A phenylalanine stood on one helix of our target, a glutathione transferase from the NPAAA clade, amid other aromatic residues and near a proline-rich loop. Facing it was an antibody Fv. Nothing here was measured: the structures and all effects on binding were predicted by a model.

The target sequence was: MSLQLVLLIKNIVGVSWKSVFTVDEKEREKNVAETYEGLQFLENEIKEKKFFGGEELGLVDITAVYVAYWIPLVQEIAGLELLTTEKFPNLYRWTQEFVNHPIVKESLPPRDPVFAFFKGRYEGLLASK

The starting antibody was: VH: EVQLVESGGGLVQPGRSLRLSCTASGFTLSSYAMSWVRQAPGKGLEWVAEIYMKATDYHTEYAESVKGRFTISRDDSKSIVYLQMNSLRTEDTALYYCTRVEGYFDAETFEFSLSMDVWGKGTTVTVSS VL: DIQMTQSPSSVSASVGDRVTITCRASQSVSLWLNWYQQKPGKAPKLLIYAASRLQSGVPSRFSGSGSGTDFTLTISSLQPEDFASYFCQQTVRYPKTFGGGTKVEME

Co-folded model of the target and the binder:
């Protein structure tokens, strides 16, 4: 269970990043579809719970921090619809509660420099083809 | 070859203004964030200002010691970064370097960091009454 | 602001020596720590980024380690071209502060 979930989380973030740096439409669609499959699994696991650990943060929540941080960045950079309230309502609620937790927020990389760097590189890539 | 060449330094009186230029060659300036770093005679390095790419509406950051007096800007079509220095003080006396900001992302560890991978030779600013 | 404290401020060494330079941050910078080399009259040159990653074209005798607040640059076998000043820098928060530098001199 824990190892499989860790591998799933790494795959979700990895394939979402492939969608940023892939200009081929069919390959991008494949990466987006694989991202959706992973997000759907997490949506089913979180259900109506506050955290994956229930009322308190658990090990799965800590491992899933990378989904909560990176997927919103990826979708904003590339103009994709990945993690939205409409598609993943419970997971989306969880990301808002988890990322804004005071201890978690201080542990995450600063968003603005990360966004600025990757957004600039993404648009530079598109302009150079 | 990748190069940054600074110009516009000189001797000025306190309270006066000076504009530095940094000409980039061998790479596409519009794809990179850029910074100014200064080094007072016999002293260490001090980060001064940074400007991001067009996609961020040219987001800027400044050291507190120069905020409100210095303005970083860029003209990507000319491959030039500027540092407008107003209300100069004797403590602004330094060798001013233009730097290119690069980002590193490790998809296995989800780690990100920024570094200054290319430096110009610098241009000297002396503020003396 | 995050203060970066380097030690020692200088070291005398001979070709072939192992040289170790330390850098301590006043608060965690995670892995957002860089090392630069500066020779007299020249601009700094990036050696190590992300605490331990070797910049392209930098010899493998240079290595970096650490995370959080305590970082180390090591030169495994000092060469004549390695006599220079070395600076650490954090880039996790603005201002992107540098350490005070370490001068490596010929004995």
């Amino acid at each position: 269970m824990s190892l499989q979930l860790v591998l799933l989380i790494k795959n979700i973030v990895g394939v979402s990043w492939k969608s940023v740096f892939t200009v081929d439409e069919k390959e991008r669609e494949k990466n987006v579809a694989e991202t959706y499959e992973g997000l759907q699994f997490l949506e089913n696991e979180i259900k109506e719970k506050k955290f994956f650990g229930g009322e308190e943060l658990g090990l799965v929540d800590i491992t899933a921090v990378y989904v909560a941080y990176w997927i919103p960045l990826v979708q904003e950079i590339a103009g994709l619809e990945l993690l939205t309230t409409e598609k993943f309502p419970n997971l989306y609620r969880w990301t808002q509660e988890f990322v804004n937790h005071p201890i978690v927020k201080e542990s995450l990389p600063p968003r603005d420099p990360v966004f600025a760097f990757f957004k600039g590189r993404y648009e530079g890539l598109l302009a150079s083809k | 070859e990748v190069q940054l060449v600074e110009s516009g330094g000189g001797l000025v009186q306190p309270g006066r203004s000076l504009r530095l230029s940094c000409t980039a060659s061998g790479f596409t300036l519009s794809s990179y964030a850029m910074s100014w770093v200064r080094q007072a005679p016999g002293k260490g390095l001090e980060w001064v200002a940074e400007i991001y790419m067009k996609a961020t509406d040219y987001h800027t950051e400044y050291a507190e010691s120069v905020k409100g007096r210095f303005t970083i800007s860029r003209d990507d079509s000319k491959s030039i970064v500027y540092l407008q220095m107003n209300s100069l003080r004797t403590e602004d006396t330094a060798l001013y370097y233009c730097t290119r900001v690069e980002g590193y992302f490790d998809a296995e560890t989800f780690e990100f960091s920024l570094s200054m991978d290319v430096w110009g030779k610098g241009t000297t600013v002396t503020v003396s009454s | 602001d995050i203060q970066m404290t380097q030690s020692p401020s200088s070291v005398s060494a001979s070709v072939g020596d192992r040289v170790t330079i330390t850098c301590r941050a006043s608060q965690s910078v995670s892995l957002w720590l860089n090392w630069y080399q500066q020779k007299p009259g020249k601009a700094p040159k990036l050696l190590i980024y992300a605490a331990s990653r070797l910049q392209s074209g930098v010899p493998s005798r240079f290595s970096g380690s650490g995370s959080g607040t305590d970082f180390t640059l090591t030169i495994s076998s000092l060469q004549p071209e390695d006599f220079a000043s070395y600076f650490c820098q954090q880039t996790v928060r603005y201002p992107k502060t540098f350490g005070g530098g370490t001068k490596v001199e010929m004995e």

I numbered each chain sequentially, without an antibody scheme. Residues labelled heavy-chain or light-chain were the antibody's, and the rest, like that phenylalanine, Phe117, were the target's. Each mutant was made from the best design so far, the template.

We began in CDR-H2 with heavy-chain alanine 55 to arginine. The alanine lay against Lys119 and Glu123. The likely effect was that binding got weaker. The model could not place this mutant reliably, but a long, positive side chain may have been unwelcome beside Lys119.

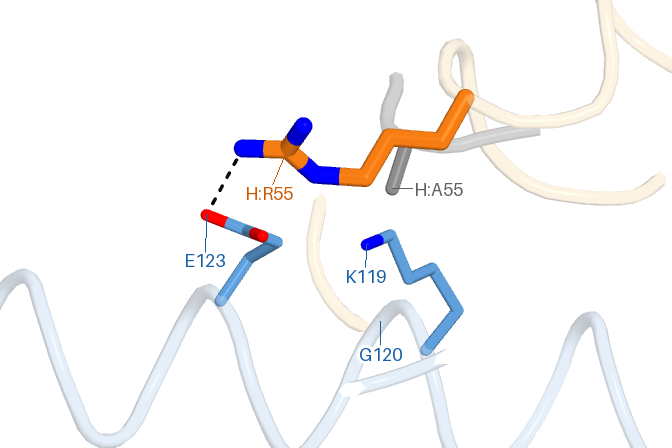
Heavy-chain alanine 55 to arginine is shown with the old side chain gray, the new one orange, and target Lys119, Gly120 and Glu123 blue. Dashes in these pictures mark polar contacts in a single prediction; the description keeps to bonds found in a majority of the models.

In CDR-H3, heavy-chain phenylalanine 110 to asparagine replaced a ring that touched Lys10, Val13 and Tyr66. The predicted grip on the target was looser than before. No dependable structure emerged, though a small amide would presumably have covered that largely nonpolar patch poorly.

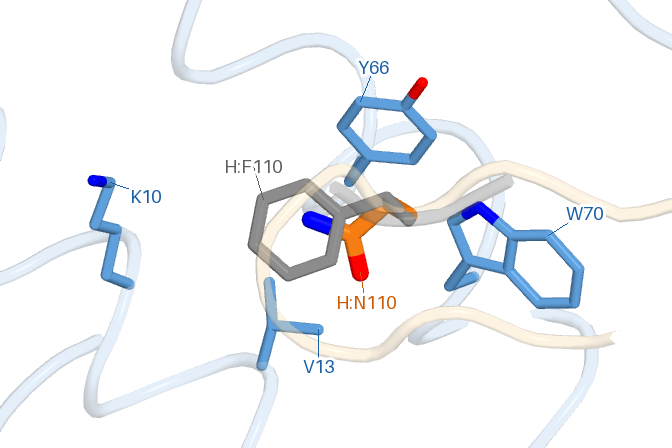
Heavy-chain phenylalanine 110 to asparagine is shown with target Lys10, Val13, Tyr66 and Trp70.

Heavy-chain phenylalanine 105 to histidine changed a ring nestled among Trp17, Trp70 and Phe118. Binding probably deteriorated. The new contacts were uncertain; histidine, although aromatic, was perhaps too polar for those neighbours.

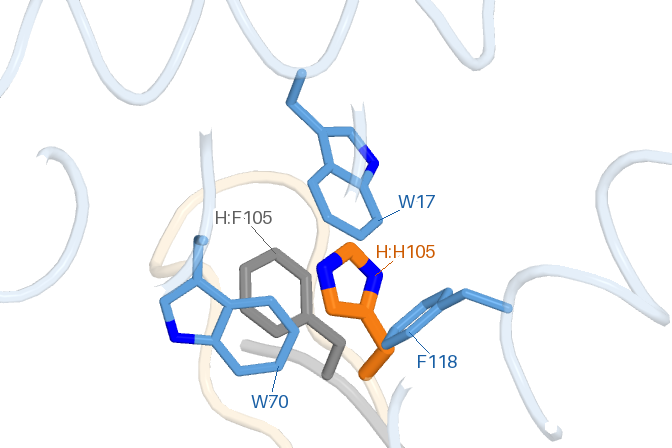
Heavy-chain phenylalanine 105 to histidine is shown with target Trp17, Trp70 and Phe118.

Heavy-chain glycine 103 to proline altered a CDR-H3 residue that only grazed Phe117. Carrying it, the antibody was expected to attach less firmly. Its position on the target was unresolved, but proline may have forbidden a backbone shape that glycine allowed.

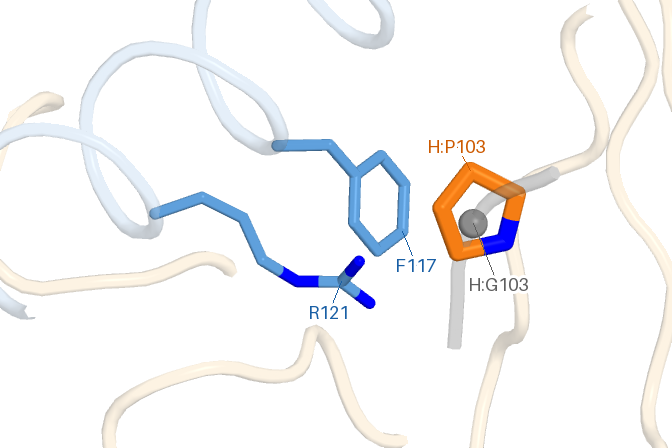
Heavy-chain glycine 103 to proline is shown with target Phe117 and Arg121.

The next mutant paired heavy-chain phenylalanine 110 to glutamine with heavy-chain phenylalanine 112 to arginine. The first ring met Lys10, Val13 and Tyr66, and the second Trp70, Val114, Phe117 and Phe118. The complex was predicted to form less readily. Its geometry was doubtful, and while lost hydrophobic packing seemed a plausible cause, neither substitution could be blamed alone.

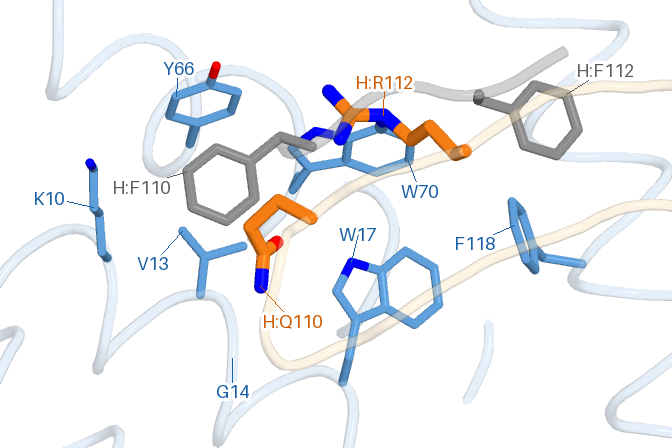
Heavy-chain phenylalanine 110 to glutamine and phenylalanine 112 to arginine are shown with target Val13, Trp17, Tyr66, Trp70 and Phe118.

Heavy-chain leucine 114 to tyrosine changed a CDR-H3 side chain resting on Phe117. In its presence, modelled binding appeared diminished. Without a trustworthy structure, I could only suspect that the larger ring crowded the site.

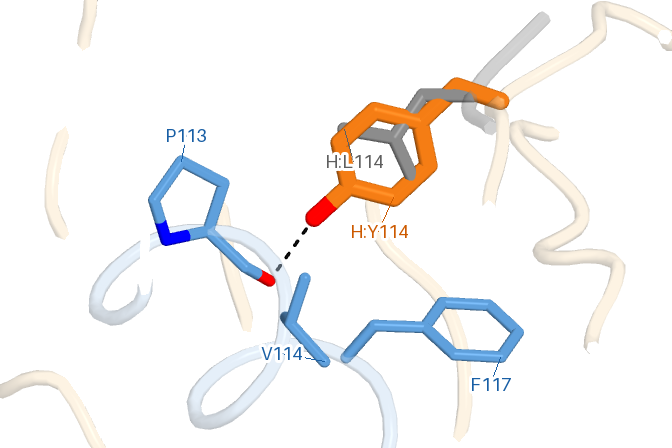
Heavy-chain leucine 114 to tyrosine is shown with target Pro113, Val114 and Phe117.

Heavy-chain threonine 56 to arginine came with heavy-chain glutamate 108 to tyrosine. The threonine, in CDR-H2, touched Ala116, and the glutamate, in CDR-H3, brushed Lys10. Their likely effect was weaker binding. The model settled on no clear arrangement. Either added bulk or a more positive charge near the target's lysines might have been responsible.

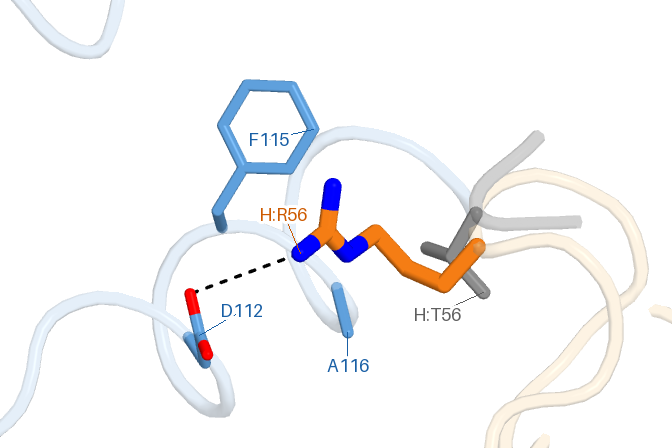
Heavy-chain threonine 56 to arginine is shown with target Asp112, Phe115 and Ala116.

Heavy-chain phenylalanine 110 to glycine removed the side chain lying against Lys10, Val13 and Tyr66 altogether. The computed grip was looser than the template's. This mutant could not be positioned with confidence either, but the result fitted a need for nonpolar bulk there.

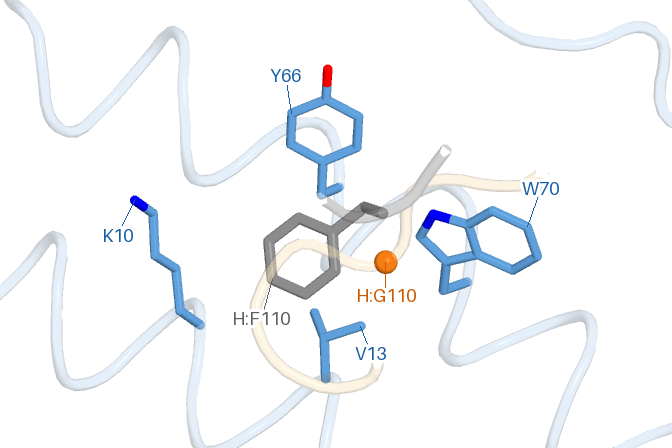
Heavy-chain phenylalanine 110 to glycine is shown with target Lys10, Val13, Tyr66 and Trp70.

In CDR-L3, light-chain valine 92 to tryptophan replaced a residue that touched Pro110. Binding probably improved, and by a large margin, so this mutant became the template. The tryptophan spread across Ser107, Leu108, Pro109 and Pro110, suggesting that its broad face suited the proline rings and covered surface beyond valine's reach.

Elsewhere, light-chain Arg93 gained a hydrogen bond to the Leu108 backbone, and heavy-chain Phe110 gained Trp17 and Trp70. Heavy-chain Ser31 lost its backbone hydrogen bond to Arg121, heavy-chain Tyr32 its packing there, and heavy-chain Met53 its packing against Gly120.

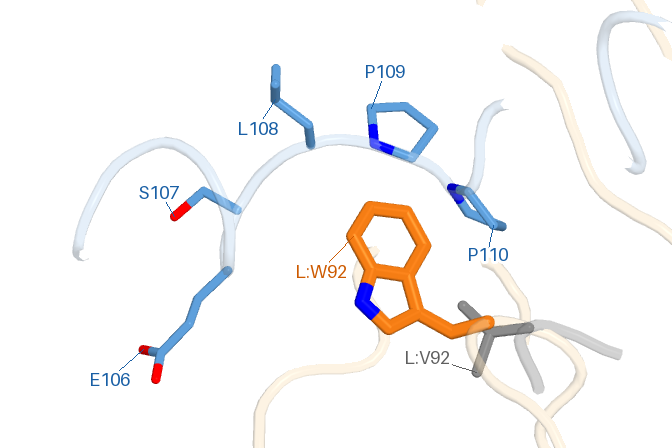
Light-chain valine 92 to tryptophan is shown with target Glu106 through Pro110.

Heavy-chain tyrosine 52 to valine changed a CDR-H2 ring that now leaned on Pro113 and Ala116. With it, the antibody was expected to attach less firmly. Valine only skimmed Ala116, apparently too short to span both, and heavy-chain Phe105 lost its contact with Trp70.

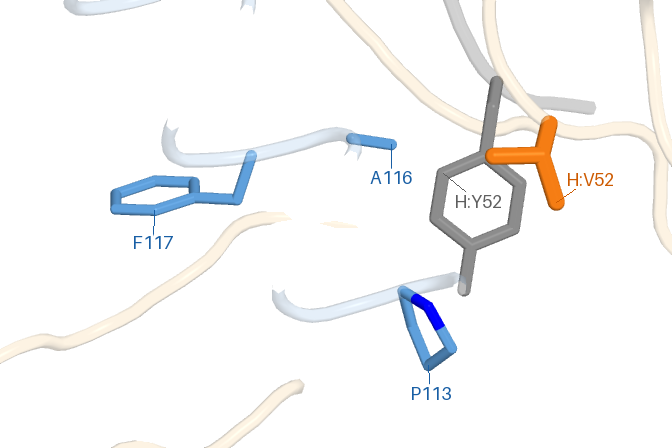
Heavy-chain tyrosine 52 to valine is shown with target Pro113, Ala116 and Phe117.

Heavy-chain tyrosine 52 to glycine was then combined with heavy-chain histidine 59 to glutamine. The tyrosine covered Pro113 and Ala116, while the histidine just reached Asp112. In the prediction, the complex formed less readily. Neither new residue kept a lasting contact, and heavy-chain Phe105 lost Trp17. The missing tyrosine ring was a reasonable suspect, although the glutamine could have contributed.

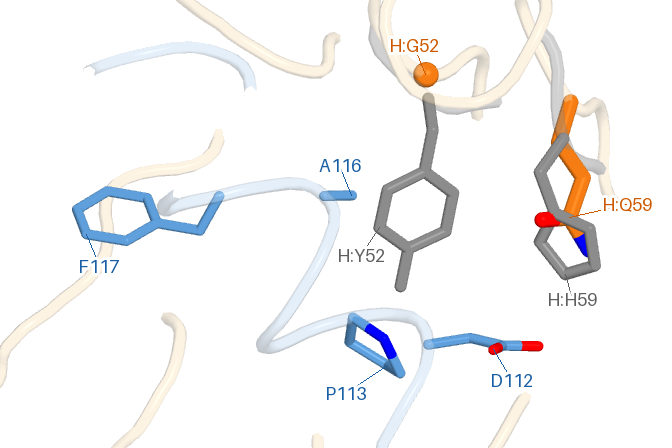
Heavy-chain tyrosine 52 to glycine and histidine 59 to glutamine are shown with target Asp112, Pro113, Ala116 and Phe117.

Light-chain arginine 93 to glutamine replaced a residue hydrogen-bonded to the backbone of Glu106 and Leu108. With glutamine present, predicted binding appeared diminished. Only a faint touch on Glu106 remained, presumably because the shorter, neutral side chain could not bridge those carbonyls.

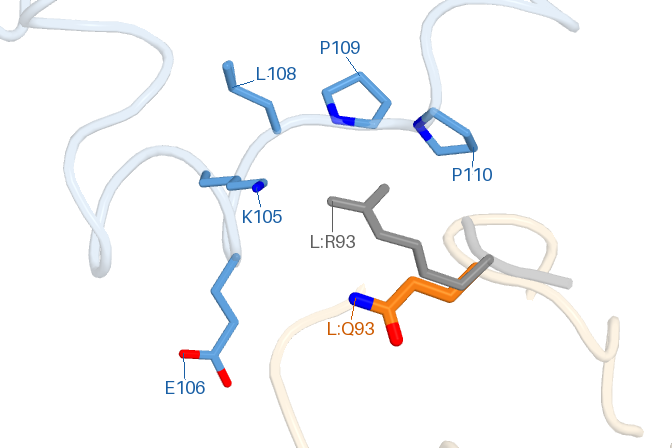
Light-chain arginine 93 to glutamine is shown with target Lys105, Glu106 and Leu108 through Pro110.

Heavy-chain phenylalanine 110 to glycine returned on this template, where the ring contacted Val13, Gly14, Trp17 and Trp70. The likely effect was that binding got much weaker. Glycine scarcely reached Val13 and Trp70, which probably left that hydrophobic patch uncovered.

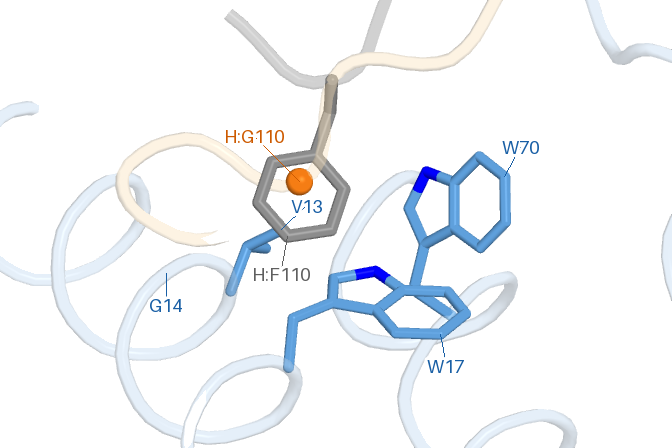
Heavy-chain phenylalanine 110 to glycine is shown with target Val13, Gly14, Trp17 and Trp70.

Heavy-chain phenylalanine 105 to asparagine revisited the ring among Trp17, Trp70 and Phe118. The modelled grip was looser than before. Asparagine kept Phe118 but lost both tryptophans. Together with the histidine mutant, this suggested a preference for a large, nonpolar ring.

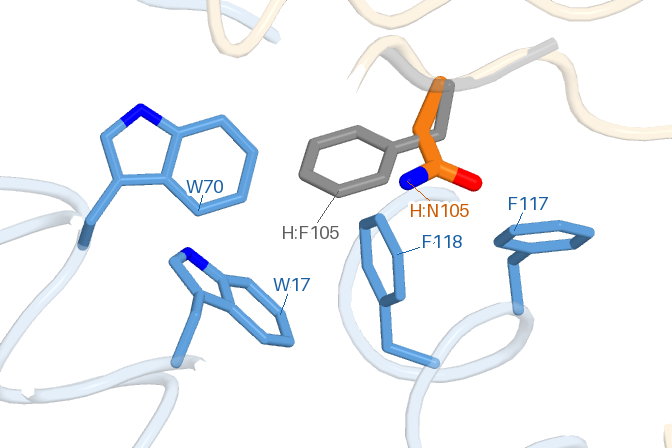
Heavy-chain phenylalanine 105 to asparagine is shown with target Trp17, Trp70, Phe117 and Phe118.

Heavy-chain alanine 107 to glutamate changed a CDR-H3 residue with no consistent target contact. Binding probably improved, and the substitution joined the template. The glutamate merely brushed Trp17, while the backbone of heavy-chain Thr109 gained a hydrogen bond to Tyr66. The loop may have settled differently, but the glutamate's own contacts did not explain the gain.

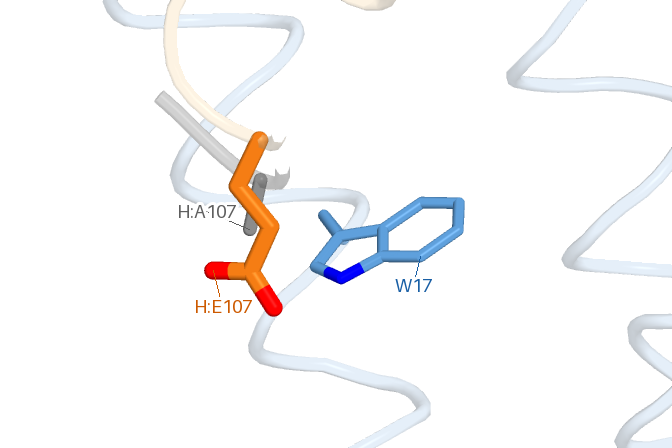
Heavy-chain alanine 107 to glutamate is shown with target Trp17.

Heavy-chain alanine 33 to tryptophan, in CDR-H1, came with heavy-chain methionine 53 to isoleucine, in CDR-H2. The alanine had no stable partner on the target, and the methionine lightly touched Ala116 and Phe117. Carrying both, the antibody was expected to attach more firmly, and it became the template. The tryptophan lay on Pro113, Ala116 and Phe117, while the isoleucine grazed Gly120. Filling space along that helix may have helped, though neither substitution was tested alone.

Around them, heavy-chain Ala55 picked up Glu123 and heavy-chain Thr56 picked up Lys119. Heavy-chain Tyr52 lost Pro113, light-chain Trp32 lost Pro109, and light-chain Arg93 lost its hydrogen bond to Leu108.

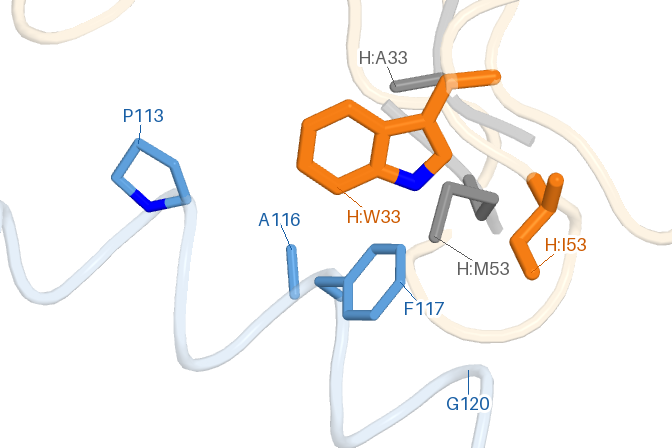
Heavy-chain alanine 33 to tryptophan and methionine 53 to isoleucine are shown with target Pro113, Ala116, Phe117 and Gly120.

Heavy-chain tryptophan 33 to phenylalanine then exchanged the ring on Pro113, Ala116 and Phe117. The complex was predicted to form about as readily, so the template kept tryptophan. Phenylalanine held the same partners, suggesting that either aromatic would serve. Heavy-chain Tyr52 gained Asp112 and Pro113, heavy-chain Thr56 traded Lys119 for Phe115, and heavy-chain Ala55 lost Glu123.

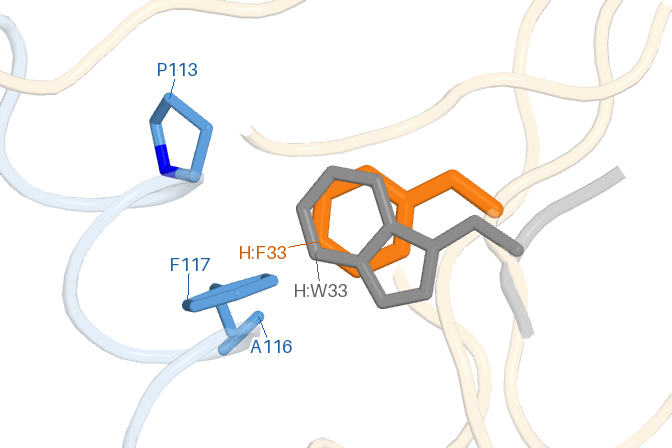
Heavy-chain tryptophan 33 to phenylalanine is shown with target Pro113, Ala116 and Phe117.

The best design therefore carried light-chain Trp92 with heavy-chain Trp33, Ile53 and Glu107. Its predicted binding was far better than the starting antibody's, and its interface was modelled with confidence.

Its sequence was: VH: EVQLVESGGGLVQPGRSLRLSCTASGFTLSSYWMSWVRQAPGKGLEWVAEIYIKATDYHTEYAESVKGRFTISRDDSKSIVYLQMNSLRTEDTALYYCTRVEGYFDEETFEFSLSMDVWGKGTTVTVSS VL: DIQMTQSPSSVSASVGDRVTITCRASQSVSLWLNWYQQKPGKAPKLLIYAASRLQSGVPSRFSGSGSGTDFTLTISSLQPEDFASYFCQQTWRYPKTFGGGTKVEME

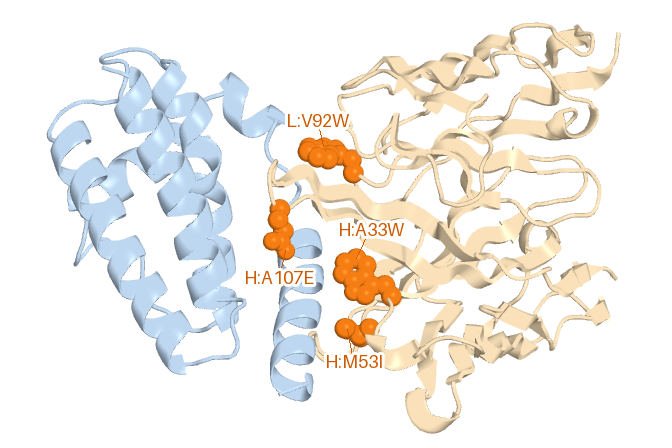
The whole final complex is shown with the target pale blue, the antibody pale orange, and side chains that differ from the start as orange spheres.

So what did this target want? The predictions favored large, nonpolar rings at heavy-chain 105 and 110, against the patch around Trp17 and Trp70. Heavy-chain Phe112 covered Val114, Phe117 and Phe118, though it was never changed alone. On the proline-rich loop they favored a broad aromatic at light-chain 92, with arginine at light-chain 93 to reach the target's backbone. Around Ala116 they favored tyrosine at heavy-chain 52 and either tryptophan or phenylalanine at heavy-chain 33, tested alongside heavy-chain Ile53. Glutamate was preferred to alanine at heavy-chain 107, for unclear reasons.

The predictions discouraged small or polar replacements for the interface rings and, at least on the starting antibody, arginine at heavy-chain 55, proline at heavy-chain 103 and tyrosine at heavy-chain 114.